Side-chain swaps in a nanobody directed at a DUF2007 protein

The target is a DUF2007 domain-containing protein from Bacteroidota.

Target sequence: MESHYTRIYTGSMVIVQFLTLKLEEIGITPVIKEQNESGLDPKIYGGHLLQEIHVHNDELDKAVPVIQKTLAEMEA

Starting nanobody, numbered sequentially along the chain: QVQLQESGGGLVQAGGSLRLTCALSERLSDRYLLGWFRQPPGKEREFVASLVLRTGSSHYTDSVKGRFTISRDNAENTLYLQMNSLKTEDTAVYYCAAALVSLGGPPGGEDYWGQGTQVTVSS

Structure prediction before any mutation:
Amino acid sequence: MESHYTRIYTGSMVIVQFLTLKLEEIGITPVIKEQNESGLDPKIYGGHLLQEIHVHNDELDKAVPVIQKTLAEMEA
Amino acid sequence: QVQLQESGGGLVQAGGSLRLTCALSERLSDRYLLGWFRQPPGKEREFVASLVLRTGSSHYTDSVKGRFTISRDNAENTLYLQMNSLKTEDTAVYYCAAALVSLGGPPGGEDYWGQGTQVTVSS
Repeated sequence: MESHYTRIYTGSMVIVQFLTLKLEEIGITPVIKEQNESGLDPKIYGGHLLQEIHVHNDELDKAVPVIQKTLAEMEA
Repeated sequence: QVQLQESGGGLVQAGGSLRLTCALSERLSDRYLLGWFRQPPGKEREFVASLVLRTGSSHYTDSVKGRFTISRDNAENTLYLQMNSLKTEDTAVYYCAAALVSLGGPPGGEDYWGQGTQVTVSS
């Protein structure tokens, strides 16, 4: 198989870092990747547009519901 | 365009207190997450605290729990960070930020950031 990690969210640094805190509360330390570290004007976007949250496949069943619930509570 | 401007930074002795203020240019819908980040000297910007507008709940990184309080004034479009029992490791440029929460796809919205305010905690 190609990877043991799955990307479960892509979004702004502000949201990603908050979601990372929620995952750490349940014992999951995700891997955070930058989607585009160059090519954008830092004055407009602060140097970073998007970050990705990756979790180990063994943690998906635990991590995905937490992310979905957290986002739904903030959006609805 | 949402514009954010921090104020209230400065030099303070360890054990002291400061209150940071972030003025927002407009009233934001409750779909926004508001927060404070900081960038210590020579380090990457790191999360400090967030306020979920829809629920009113606040969240903190472990190193500031019990010492920092995030809050807002609905009438004045203002976000605050009350910082008590300051330590030298709290020295950083502090940024306020706002992001629109989206369930719908990979691109979140744009983040909106202030220019930052310097907090220096001396021993």

The structures and binding effects described here are a model's predictions, plausible but never measured.

1. The P106S variant ranks about the same as the starting design. In the binder's CDR3, Pro106 only grazes the target's Leu50, and serine makes an equally faint contact with Thr10. The binder's Arg54 gains a hydrogen bond to the backbone of target Glu75, without evident benefit. The start remains the running best.

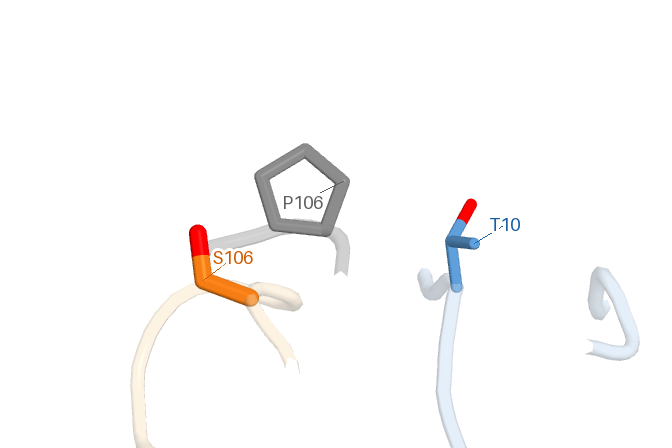
P106S near target Thr10, with the old side chain in gray, the new one in orange and target residues in blue. Dashes in these pictures mark polar contacts in a single prediction; a bond that most other predictions lack is treated as absent in the text.

2. Swapping V101Q, also in CDR3, leaves predicted affinity essentially unchanged. Valine rests against the target's helical Met74, whereas the polar glutamine merely brushes Ile15 and Glu75. That nonpolar contact appears dispensable, but the swap offers no gain and is set aside.

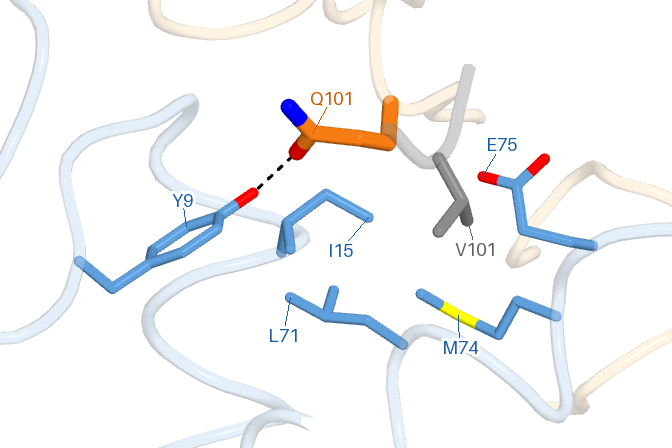
V101Q with target Tyr9, Ile15, Leu71, Met74 and Glu75.

3. L33P is predicted to weaken binding. Leu33, in CDR1, lies against Val14, Ile15 and Phe18, a hydrophobic patch on a target helix. With proline, the model cannot place the binder reliably. Proline has less reach and no backbone NH, so it may both uncover the patch and distort the local fold. Leucine stays.

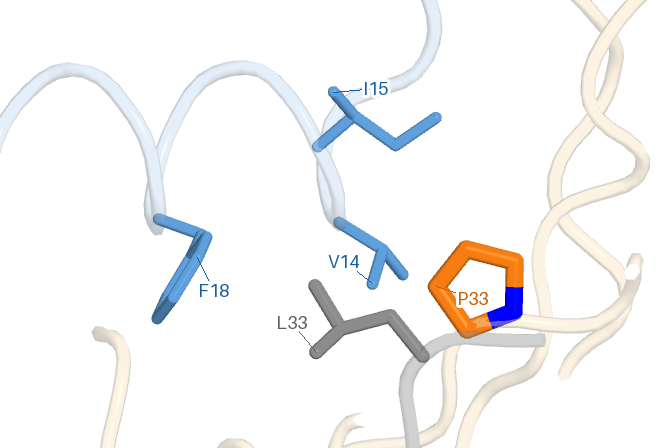
L33P beside target Val14, Ile15 and Phe18.

4. R54K in CDR2 is computed to be neutral. Lysine keeps arginine's contacts with the target's Met74 and Ala76 and adds a hydrogen bond to the Ala76 backbone. Either long, positively charged side chain seems to suit this end of the target chain, and arginine is retained.

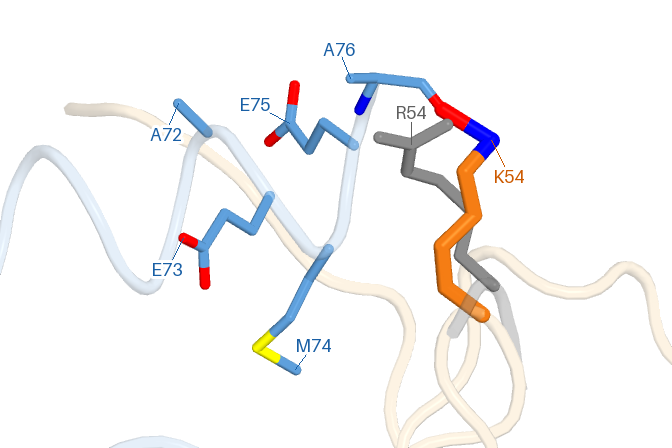
R54K alongside target residues Ala72 to Ala76.

5. Together, the CDR1 swaps D30E and L33Q rank far worse. Asp30 has only a glancing contact with target Met74, while Leu33 covers the hydrophobic patch, and the variant has no dependable docked arrangement. A polar amide facing that patch is the likelier cause, in keeping with the cost of replacing leucine by proline, although this pair does not isolate it. Both swaps are dropped.

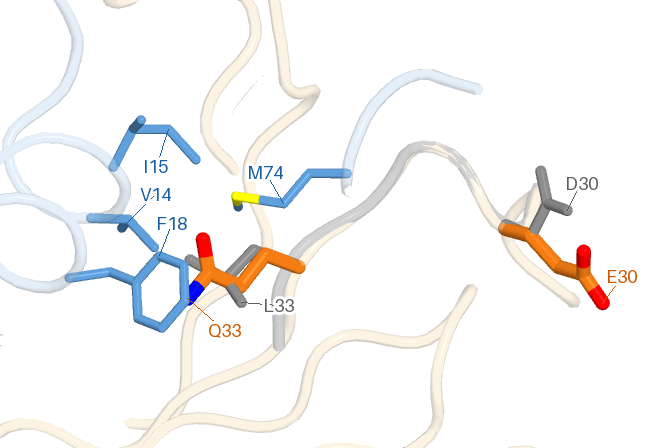
L33Q and D30E with target Val14, Ile15, Phe18 and Met74.

6. Combining S58A in CDR2 with G104E in CDR3 makes no real difference to the ranking. Neither binder position holds a steady contact with the target before or after, so the new methyl and carboxylate groups presumably have little to act on. The running best is still the start.

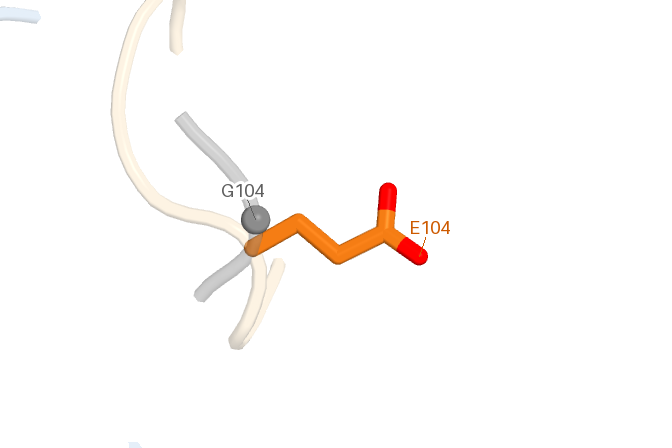
G104E, with no target residue close enough to be drawn.

7. With R31Y in CDR1 and D111P in CDR3, predicted affinity decreases sharply. Arg31 only skims the target's Met74 and Glu75. Asp111 does more, touching Ser12 and Val14 and hydrogen-bonding to Ser12 and the backbone of Met13 and Val14, as carboxylates often do at the start of a helix. Proline cannot make these side-chain bonds, which may be why the modelled complex becomes uncertain, but the tyrosine could also contribute. Neither swap is kept.

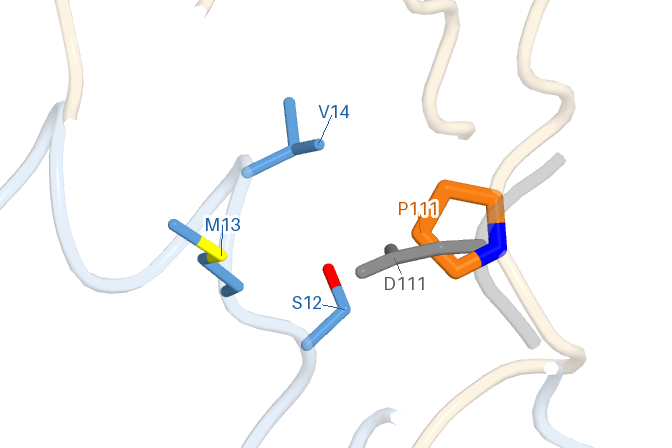
D111P at target Ser12, Met13 and Val14.

8. D111Q is expected to enhance affinity. Glutamine gives up aspartate's hydrogen bonds at the start of the helix, yet still touches the target's Ser12 and Val14. It also contacts Tyr45 and bonds to that residue's backbone, while its own main chain pairs with that of Ile44. The binder's Glu110 gains contact with Ile44, and Leu33 loses Val14. The longer, neutral side chain apparently helps engage this target loop, and the variant becomes the running best.

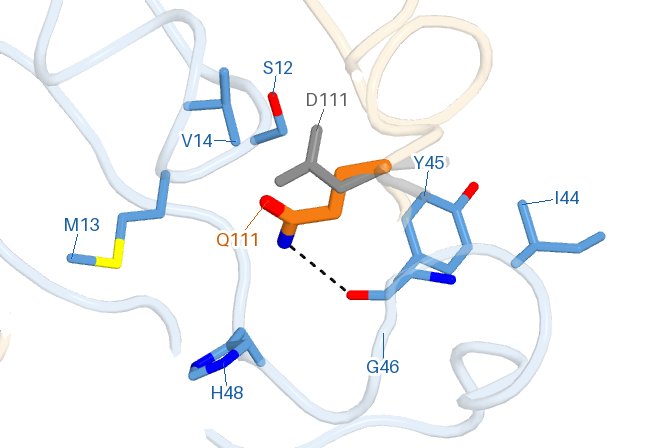
D111Q among target Ser12, Met13, Val14, Ile44, Tyr45, Gly46 and His48.

9. The CDR3 pair L103R and P107G ranks better than the running best. Arginine trades leucine's packing against target Leu71 for light contacts with Tyr9, Leu71 and Glu75, and glycine gives up proline's slight touch on Tyr45. The binder's Glu110 and Gln111 lose their hold on Ile44, and Gln111 also leaves Val14. These losses do not explain the gain. A positive charge near Glu75 or a more flexible loop might, but the two swaps cannot be separated. Both are carried forward.

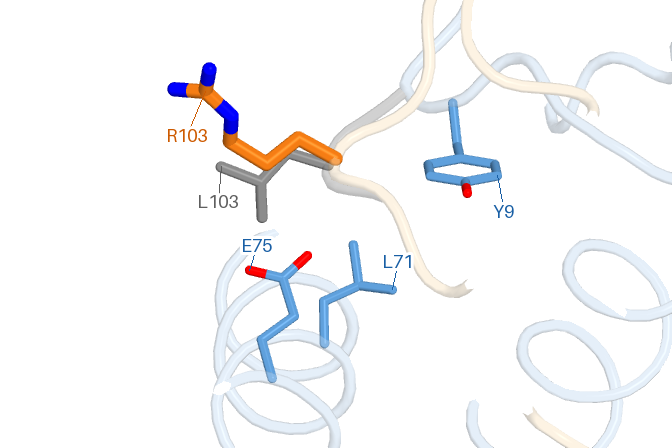
L103R with target Tyr9, Leu71 and Glu75.

10. G104P is computed to be unfavorable. Glycine sits lightly beside the target strand at Tyr9 and Thr10, whereas proline settles against Leu71. Two hydrogen bonds disappear, one from the binder's Ser102 backbone to Tyr9 and one between the main chains of binder Gly105 and target Thr10. Since glutamate was tolerated here in an earlier background, the trouble is probably proline's constraint on the backbone. Glycine is retained.

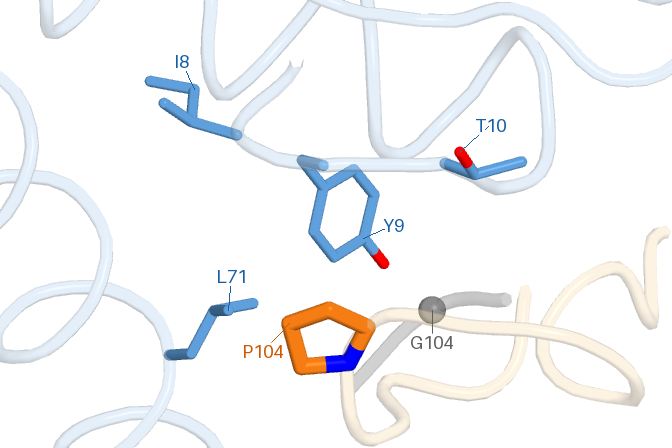
G104P near target Ile8, Tyr9, Thr10 and Leu71.

11. Q111I is predicted to weaken binding greatly. Gln111 lies against the target's Ser12, and with isoleucine the binder's placement becomes unreliable. Aspartate and glutamine have each formed hydrogen bonds from this position, so a branched hydrocarbon is probably a poor match for the polar groups nearby. Glutamine stays.

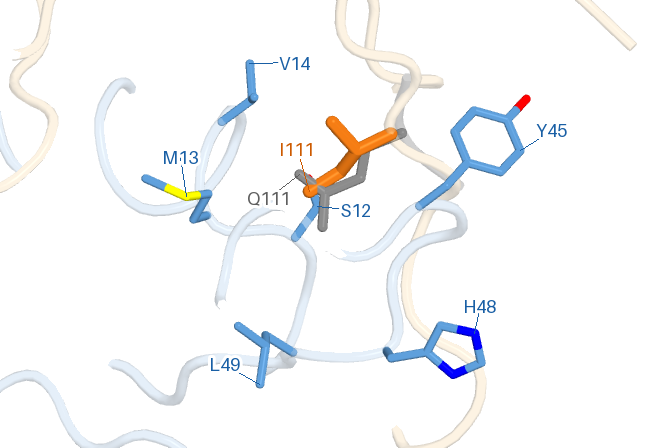
Q111I with target Ser12, Met13, Val14, Tyr45, His48 and Leu49.

12. The variant carrying G105Q and E110Y, both in CDR3, ranks far worse. Gly105 shares a main-chain hydrogen bond with target Thr10, which glutamine reduces to a passing touch. Tyrosine exchanges glutamate's faint contacts with Ser12 and Tyr45 for a faint one with Ile44. Loosening the loop from the target strand is a plausible cause, though neither swap is tested alone. The pair is discarded.

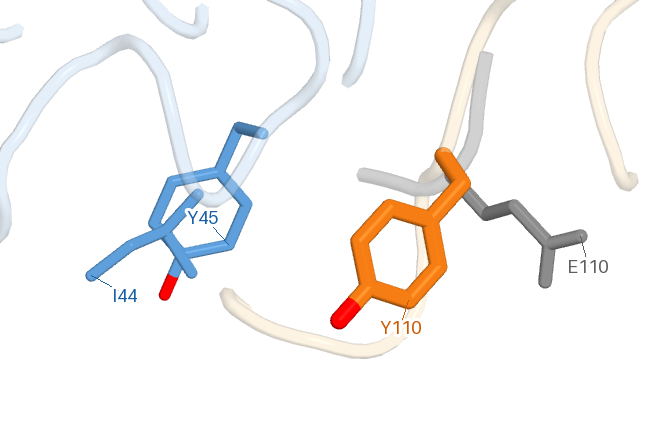
E110Y next to target Ile44 and Tyr45.

13. P106V has no appreciable effect on predicted affinity. Proline just reaches the target's Lys43 and Leu50, and valine has no persistent partner. As with serine earlier, little seems to depend on this side chain, and the running best is unchanged.

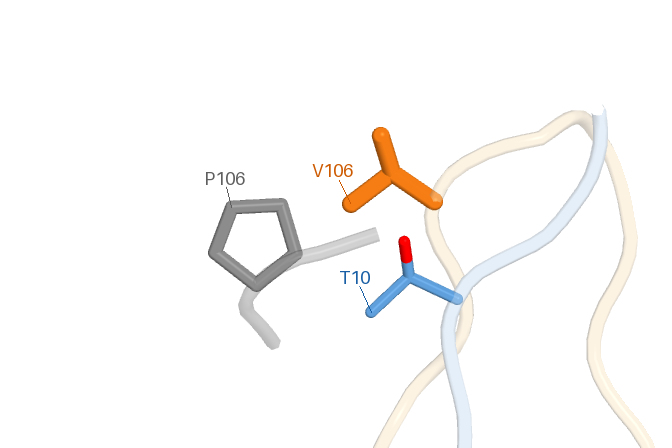
P106V near target Thr10, with the old binder laid onto the new pose.

14. S50E in CDR2 is expected to reduce affinity. Serine hardly reaches the target's Phe18, while glutamate presses against both Val14 and Phe18. Elsewhere, the binder's Arg54 gains a bond to the Glu73 backbone and Val101 loses contact with Glu75. Stripping water from a carboxylate on a hydrophobic surface probably costs more than the added contact returns, and the swap is not kept.

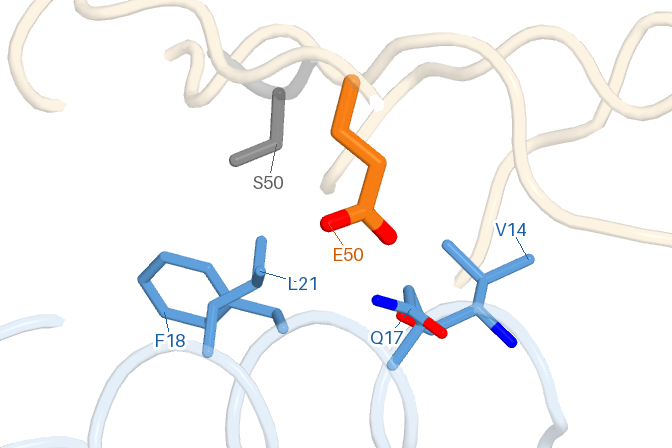
S50E facing target Val14, Gln17, Phe18 and Leu21.

15. For V52F in CDR2 combined with P106W in CDR3, predicted affinity decreases steeply. Val52 touches the target's Phe18 and Met74, but phenylalanine keeps only Met74. Tryptophan moves proline's marginal contacts to Arg7 and Thr10. The binder's Ser102 and Gly105 lose their bonds to the target strand and Trp113 loses His48, while Arg54 and Arg103 gain contacts with Met74 and Glu75, respectively. Either bulky ring could be displacing the binder, and both are left out.

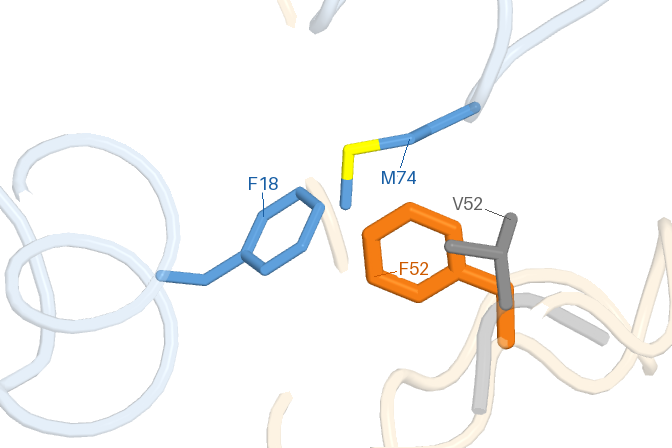
V52F with target Phe18 and Met74.

16. S50F is predicted to strengthen binding. Where serine scarcely meets the target's Phe18, phenylalanine lies against both Phe18 and Gln17, taking over the Gln17 contact from the binder's Phe47. Glutamate also added contact here but ranked worse, so the benefit probably comes from filling the space with an uncharged, hydrophobic ring. This variant becomes the running best.

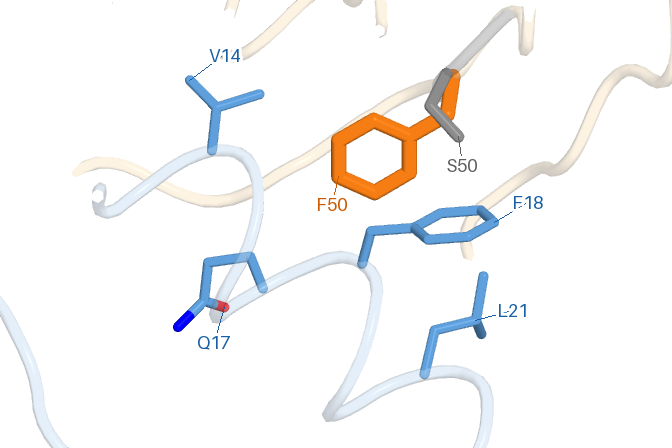
S50F facing target Val14, Gln17, Phe18 and Leu21.

The best design overall carries S50F, L103R, P107G and Q at position 111 from the D111Q swap. It ranks far better than the start, and its interface is modelled with confidence.

Final sequence: QVQLQESGGGLVQAGGSLRLTCALSERLSDRYLLGWFRQPPGKEREFVAFLVLRTGSSHYTDSVKGRFTISRDNAENTLYLQMNSLKTEDTAVYYCAAALVSRGGPGGGEQYWGQGTQVTVSS

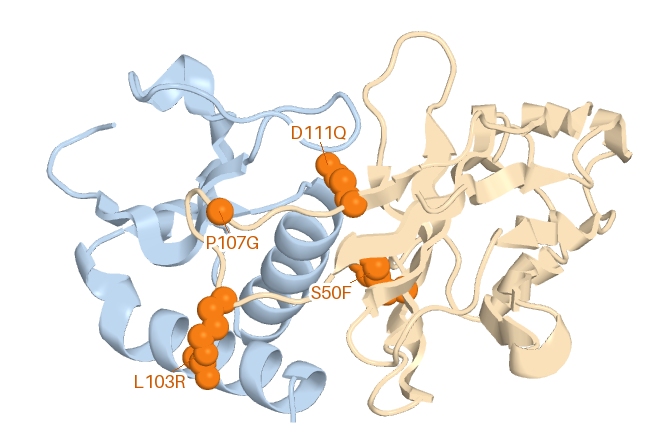
The whole final complex, with the target in pale blue, the binder in pale orange and side chains that differ from the start as orange spheres.

The predictions favor a broad nonpolar cover for the target helix bearing Met13, Val14, Ile15, Gln17, Phe18 and Leu21. The binder supplies it with Leu33, Phe50, Val52 and Ala99, supported by His59 and the framework residues Phe37, Arg45, Phe47 and Trp113. Leucine suits position 33, and an aromatic ring suits position 50.

Around that core, the favored contacts are more polar. The binder's Gln111 sits by target Ser12 and bonds to the Tyr45 backbone, while the main chain at Ser102 and Gly105 bonds to Tyr9 and Thr10. At the target's C-terminal end, Arg103 forms a salt bridge with Glu75 in the final model, and arginine or lysine serves at position 54. Position 106 accepts serine or valine in place of proline.

The predictions argue against proline at binder positions 33 and 104, a carboxylate at 50 and isoleucine at 111. Paired swaps also suggest, less firmly, avoiding a polar residue at 33, proline at 111, added bulk at 52 or 106, and any change that pulls CDR3 away from the target strand.